# Interface substitutions in a minibinder against 6-carboxy-5,6,7,8-tetrahydropterin synthase

The target is 6-carboxy-5,6,7,8-tetrahydropterin synthase.

Target sequence: MKKTPLVTEISKEFTFEAAHRLPNVPEGHKCSRVHGHSYRIEITLRGPVHPQFGWIVDFAELNAAWQPLHAQLDHRLLNDVPGLENPTSELLAAWLFERVNVPGTTVARIRVAETCTSSCTVYAQEG

Starting binder sequence: RRRRYRYDLFFFYYKDGDNEHEVLILFIKDEDGDRYGYTIDLLKYKDDDGRYRYKLKVSVYNDHR

Co-folded model of the target and the binder:
Amino acid sequence: MKKTPLVTEISKEFTFEAAHRLPNVPEGHKCSRVHGHSYRIEITLRGPVHPQFGWIVDFAELNAAWQPLHAQLDHRLLNDVPGLENPTSELLAAWLFERVNVPGTTVARIRVAETCTSSCTVYAQEG
Amino acid sequence: RRRRYRYDLFFFYYKDGDNEHEVLILFIKDEDGDRYGYTIDLLKYKDDDGRYRYKLKVSVYNDHR
């Protein structure tokens, strides 16, 4: 038995294609016009490592939790998705944070990248 | 040697007040993974006389590293 207490996380990246507009930005801003992105989403789960199987969960369970969210987001105008009427990277990350559910785990963070060089990450605030 | 391109597109409609938009999003991916995006936005609006008019806006952006 290890004496050192450990915190263990697993992560996986998912992608989808969608369009958005940012209706609340200042007038004349580029993002007020509709445009598309190839989104990259990294979901990170934290949880106890199973004493027999040696994992937090099977990655297949994370894949299964993602599929209904993908179906809601992919090839759509994000503004039409309930709760994403102002679909910034920050609000999309928060929307996902509240909806990813993998029993036996906690969502540690959601990272949303709209471009190759920029991203937003949402964490739960320690309470 | 010829570059290979993959295409993805989708259509949607939305309203912004009295303005109606029919939109095509087109993604073009080359073999290096770079992406180019086109937005073709057909805007239907009312002019000052109450007649419907149309405006086409085409935008291009790069979504690559």

All structures and binding outcomes described here are computational predictions rather than measurements.

## The binder's sheet and target residues R33 to S38

The first mutant carries F10V and Y14F on binder strand 1. In the starting design, the initial baseline, F10 rests against target A18, A19, H75 and R76, and Y14 against target R21, V34 and L77. The mutant is predicted to perform worse than the baseline and is dropped. Its pose is too uncertain to interpret, although a smaller valine would plausibly cover less surface.

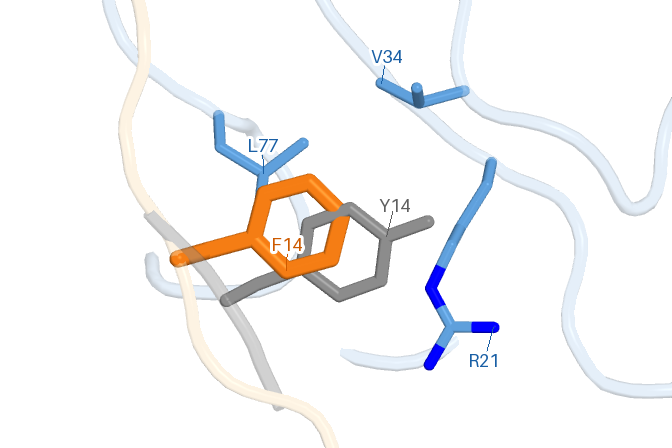
Y14F near target R21, V34 and L77, with the old side chain in gray, the new one in orange and target residues in blue. Throughout, dashed lines are the polar contacts of just the one model drawn; the text goes by what most predictions agree on, which may be fewer bonds.

The next mutant combines Y13T on strand 1, S59F on strand 4 and H64F in the C-terminal tail. Y13 grazes target D80, and the other two have no stable partner. With these substitutions, predicted binding appears essentially unaffected, and the baseline stays. Binder F59 reaches target R33 and F64 meets target K30, C31 and H35, while binder V23 leaves target V34. The added contacts bring no evident benefit.

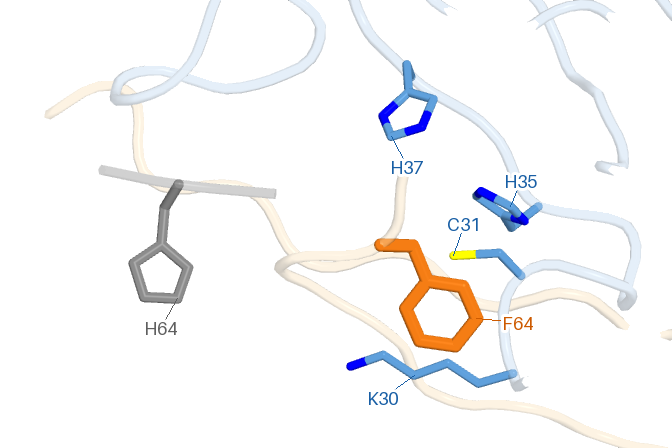
H64F near target K30, C31, H35 and H37, with the old binder overlaid on the new pose.

V23R, E31D and R35K change a strand 2 valine touching target V34, a loop glutamate without a steady contact, and a strand 3 arginine hydrogen-bonded to target S38. Together they are expected to make the binder far inferior to the baseline, and none is kept. No reliable pose emerges. Placing a long, charged side chain against nonpolar target V34 is one possible cause.

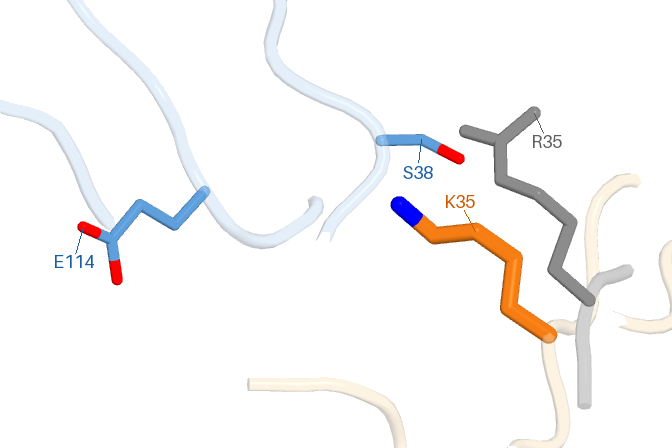
R35K beside target S38 and E114.

K57F and Y61S replace a strand 4 lysine that skims target R33 and a tail tyrosine that lies on target G36 and hydrogen-bonds to its backbone. The pair strengthens predicted binding and enters the baseline. Binder F57 now rests on target R33, while S61 only brushes target G36, H37 and T115. An aromatic ring probably suits the arginine better than another positive charge does, but neither substitution is tested alone.

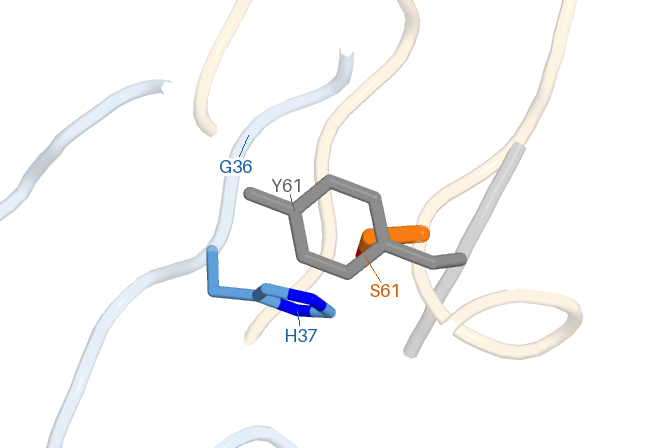
Y61S beside target G36 and H37, with the old binder overlaid on the new pose.

## The binder's tail and the target's histidines

R35K and R65V replace two binder arginines. In the baseline, R35 touches target S38 and R40. The terminal R65 hydrogen-bonds through its backbone to target H20, H35 and H37, touches C31 and forms a salt bridge with E90. This mutant performs worse than the baseline in the prediction and is discarded. The pose shifts, with K35 still on target S38 and V65 against target C116. Loss of the tail's polar network is a likely contributor.

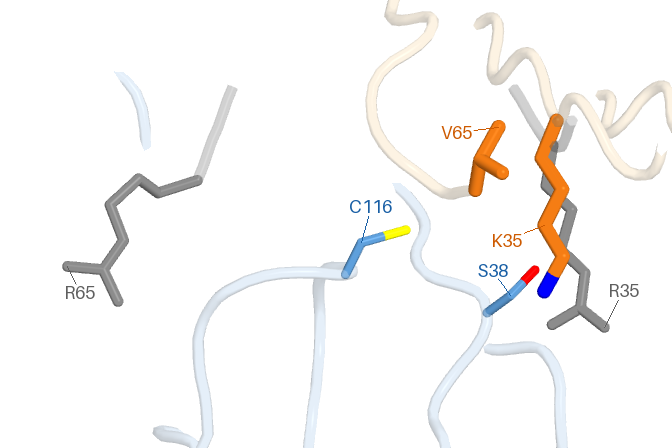
R65V and R35K with target S38 and C116, the old binder superposed on the new pose.

R35Q, H64Y and R65N alter the same arginines along with binder H64, which now sits against target K30, C31 and H35. In their presence, modelled binding appears diminished, so the baseline stands. Q35 hydrogen-bonds to target S38, but Y64 only grazes target T115 and N65 has no lasting contact. The tail seems to have let go of its site.

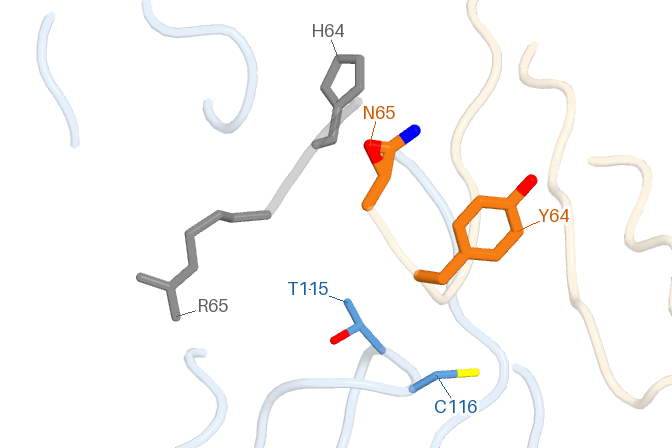
R65N and H64Y with target T115 and C116, the old binder superposed on the new pose.

F12Y adds a hydroxyl to a strand 1 ring touching target A19, V34 and L77, while R65K keeps the positive charge that faces target E90. The two are predicted to make the binder far inferior to the baseline and are rejected. Y12 trades target V34 for R76 and bonds to the target H75 backbone, and binder F10 loses target A19 and R76. K65 finds no stable partner, suggesting that charge alone may not replace arginine's flat, hydrogen-bonding guanidinium group.

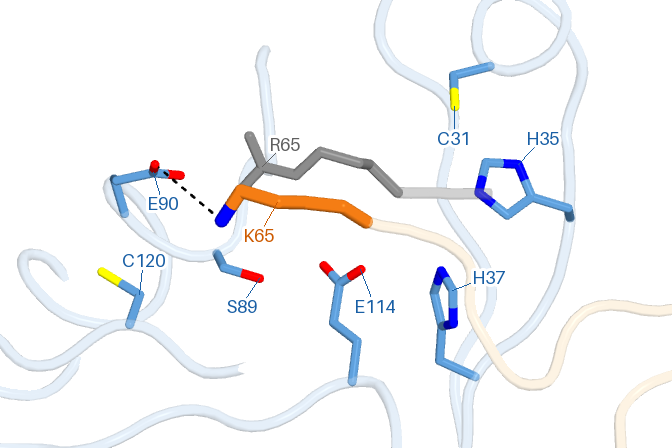
R65K among target C31, H35, H37, S89 and E90.

## Side chains across the sheet and adjoining tail

F27L and F57M remove two binder rings, one on strand 2 over target E17, A18, G36 and H37, the other on target R33. This weakens predicted binding, and both phenylalanines stay. L27 keeps its neighbours except target A18, whereas M57 makes only glancing contact with target R33. The flexible methionine may be a poor stand-in for a flat ring, although L27 could share the cost.

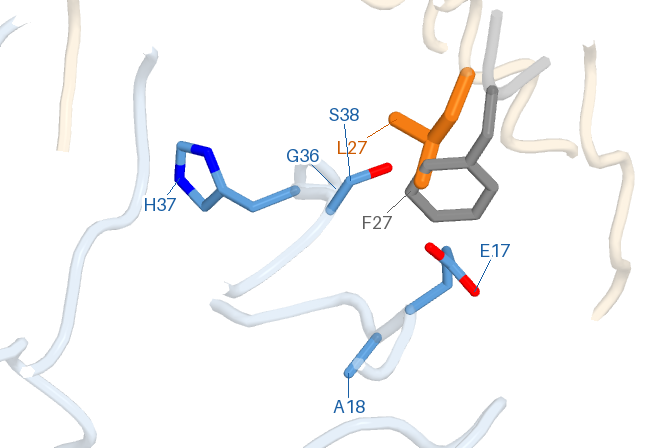
F27L over target E17, A18, G36, H37 and S38.

D41S and D63Q neutralize two binder aspartates. D41, on strand 3, touches target V34, and D63 bonds through its backbone to target K30. The mutant is computed to perform far worse than the baseline and is set aside. Q63 preserves the backbone bond, but S41 nearly loses target V34, and binder F12 leaves it as well. Poorer coverage of that valine may be responsible.

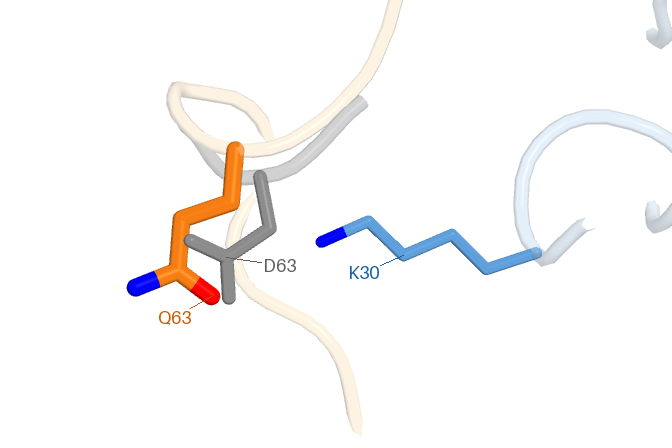
D63Q beside target K30.

L9F, F12W and S61K enlarge three binder side chains. F12 contacts target A19, V34 and L77, while L9 merely brushes target H75, and S61 target G36, H37 and T115. With all three, predicted binding appears greatly diminished, and the baseline is unchanged. F9 and K61 make no steady contact, and W12 exchanges target V34 for R76, which binder F10 loses. The resemblance to F12Y suggests that extra bulk at position 12 disturbs its neighbour.

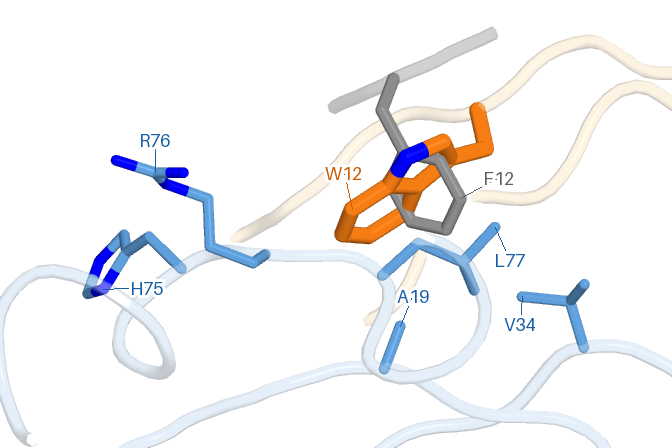
F12W among target A19, V34, H75, R76 and L77.

F27I and H64F change the binder ring over target E17, A18, G36 and H37 and the histidine against target K30, C31 and H35. They are expected to leave the binder on par with the baseline and are not adopted. I27 retains target E17 and H37, and F64 keeps the histidine's partners. Position 27 apparently need not be aromatic, unless F64 masks a loss.

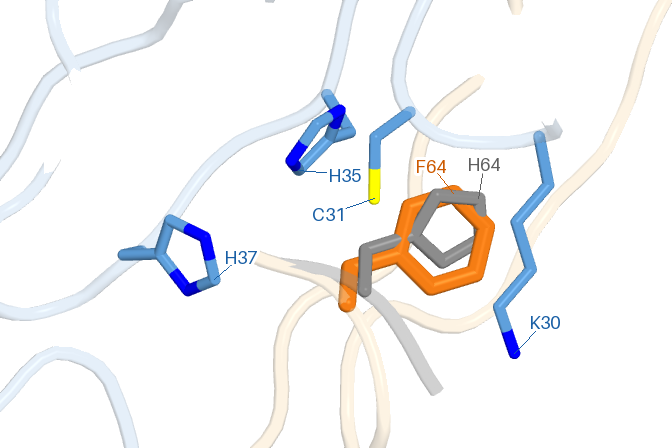
H64F against target K30, C31, H35 and H37.

G33I adds a side chain on binder strand 3 where glycine skims target C116, and H64L replaces the same tail histidine with an aliphatic residue. The pair weakens modelled binding and is dropped. I33 has no stable partner, while L64 still meets target K30, C31 and H35. These contacts do not clearly explain the decline.

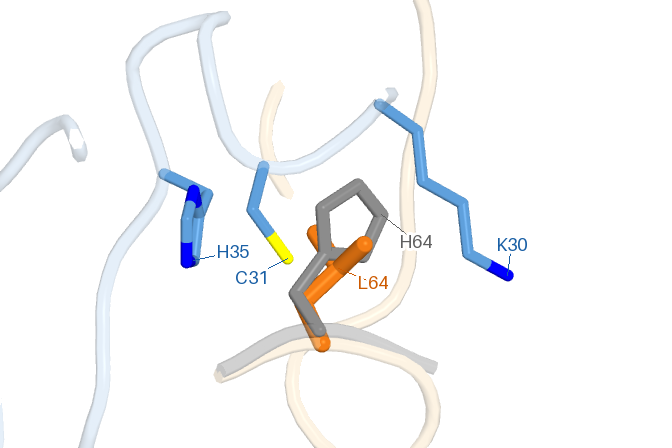
H64L against target K30, C31 and H35.

## The surfaces around target R33, H75 and C116

D34N and D41E both lie on binder strand 3, where D34 grazes target C116 and D41 touches target V34. This mutant is predicted to perform better than the baseline and replaces it. N34 settles against target C116, and E41 keeps target V34 while forming a salt bridge with target R33. Glutamate's extra methylene probably brings the charge within reach, though N34 may also contribute.

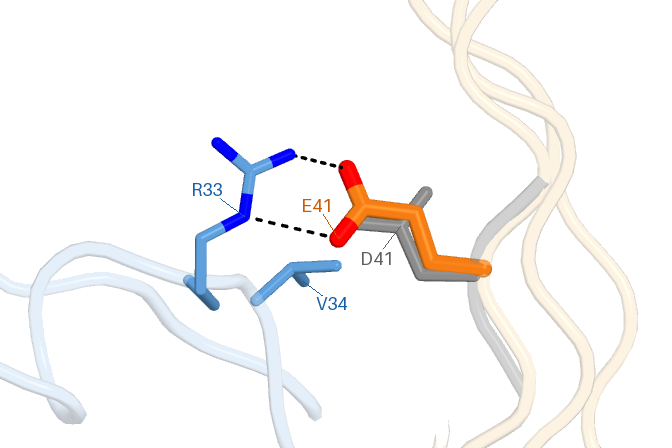
D41E beside target R33 and V34.

F10W, E31D and S59F are made together. In the baseline, F10 touches target A19, H75 and R76, E31 has no steady partner, and S59 brushes target H35. In their presence, computed binding appears enhanced, and all three are carried forward. W10 adds target A18, F59 covers target K30, C31 and H35, and D31 remains unengaged. Binder K29 also gains a salt bridge with target E17. The larger rings plausibly fill the interface better, but S59F was earlier part of a neutral mutant, where it met target R33, so its value may depend on context.

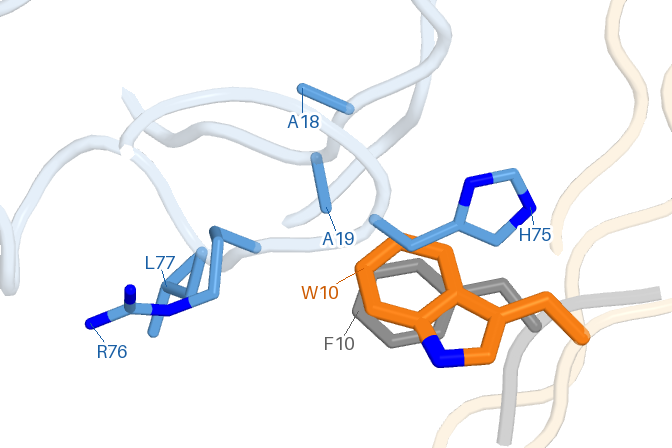
F10W among target A18, A19, H75, R76 and L77.

Y14W, E41V and R65V alter the binder tyrosine on target V34 and L77 and the residues that pair with target R33 and E90. They are predicted to make the binder far inferior to the baseline, which is retained. The mutant cannot be placed on the target with confidence. Valine can form neither salt bridge, which may account for much of the loss.

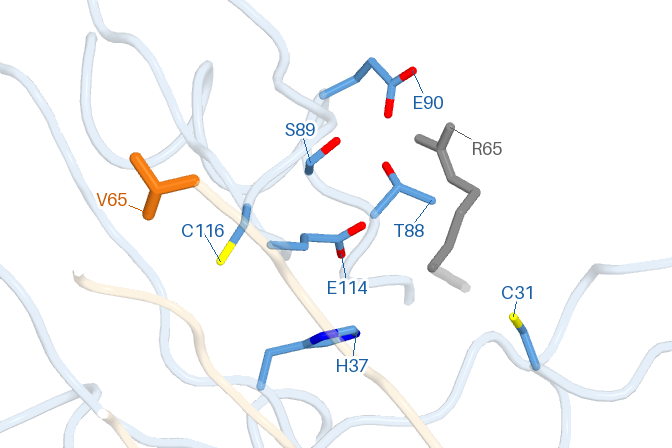
R65V near target C31, H37, S89 and E90, with the mutant overlaid on the earlier design's pose.

W10Y and F59T shrink the binder side chains covering target A18, A19, H75 and R76 and target K30, C31 and H35, respectively. The combination weakens predicted binding and is not kept. Y10 hydrogen-bonds to the backbone of target H75, R76 and L77 but leaves both alanines, and T59 retains only target H35. The new hydrogen bonds seemingly fail to repay the lost nonpolar contact.

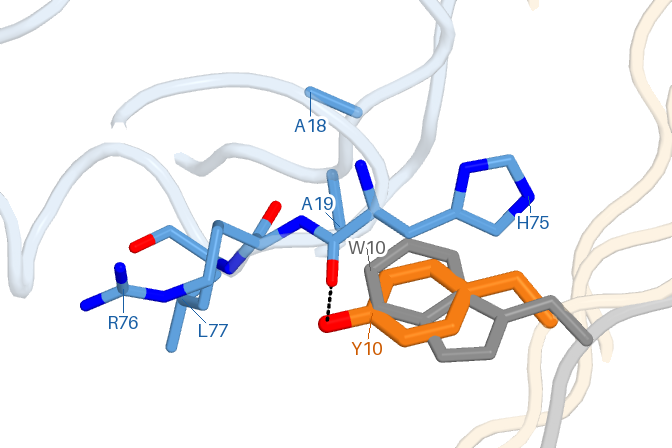
W10Y among target A18, A19, H75, R76 and L77.

N34V and E41F make binder strand 3 more hydrophobic. In this baseline N34 only skims target C116, while E41 pairs with target R33 and touches V34. The mutant performs far worse than the baseline in the prediction and is discarded. Binder V34 meets target S38, and F41 lies against target R33 without the salt bridge or the target V34 contact. Binder W10 also loses target A19 and R76. As with serine and valine, removing the acid at position 41 is a likely cost.

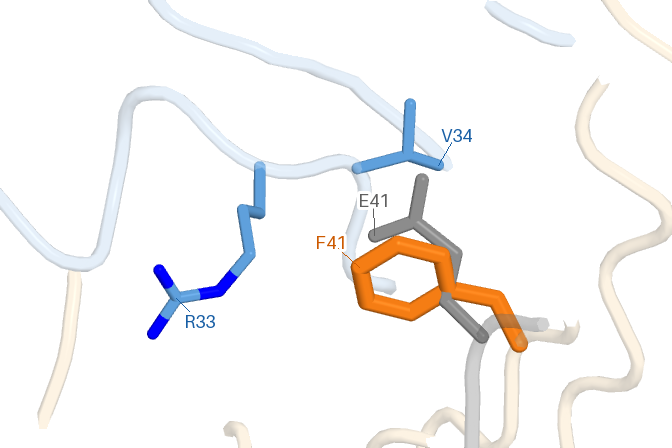
E41F beside target R33 and V34.

L43Y changes a strand 3 leucine at the edge of target R33. It accompanies R65M, which replaces the arginine engaging target H20, L22, H35, H37, S89 and E90. With both present, modelled binding appears diminished, and the baseline holds. Y43 remains marginal, while M65 moves to target C116, as valine did earlier. New contacts from binder D63 to target T115 and C116 apparently do not make up for the lost polar network.

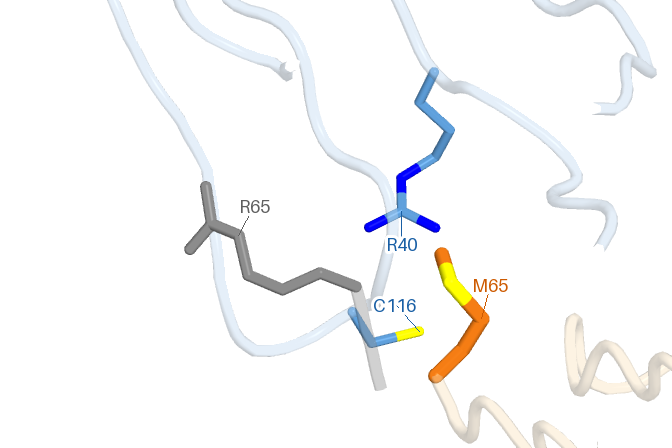
R65M with target R40 and C116, the old binder superposed on the new pose.

## The whole interface

The best design carries F10W, E31D, D34N, D41E, K57F, S59F and Y61S. It is predicted to bind far better than the starting design, and its interface is modelled with confidence.

Final binder sequence: RRRRYRYDLWFFYYKDGDNEHEVLILFIKDDDGNRYGYTIELLKYKDDDGRYRYKLFVFVSNDHR

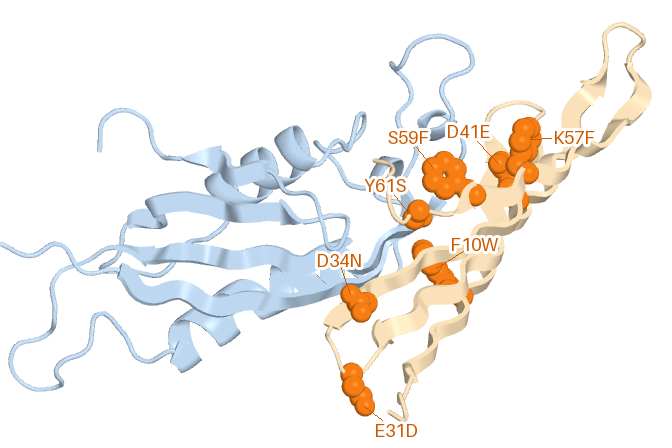
The final complex, with the target in pale blue, the binder in pale orange and side chains that differ from the start as orange spheres.

Because every mutant combines substitutions, preferences at single positions are inferences. The predictions favor a sheet with a broad nonpolar face. On strand 1, this means tryptophan at binder position 10 over target A18, A19, H75 and R76, phenylalanine at 12 by target A19, and tyrosine at 14 by target V34 and L77. Binder V23, I25 and F27 continue that face, and phenylalanines at 57 and 59 cover target R33 and the patch formed by target K30, C31 and H35.

Around this face, the predictions favor matched charges: an acid at binder position 41, preferably glutamate, for target R33, and arginine at 65 for target E90, with its backbone bonded to the target's histidines. The best design also keeps K29 opposite target E17 and R35 against target S38. Isoleucine at binder position 27 and phenylalanine at 64 appear tolerated together. The changes to avoid are replacing binder R35 or R65, removing the acid at 41, enlarging F12, and shrinking the side chains at 10, 57 or 59, since every mutant that does so is predicted to bind less well.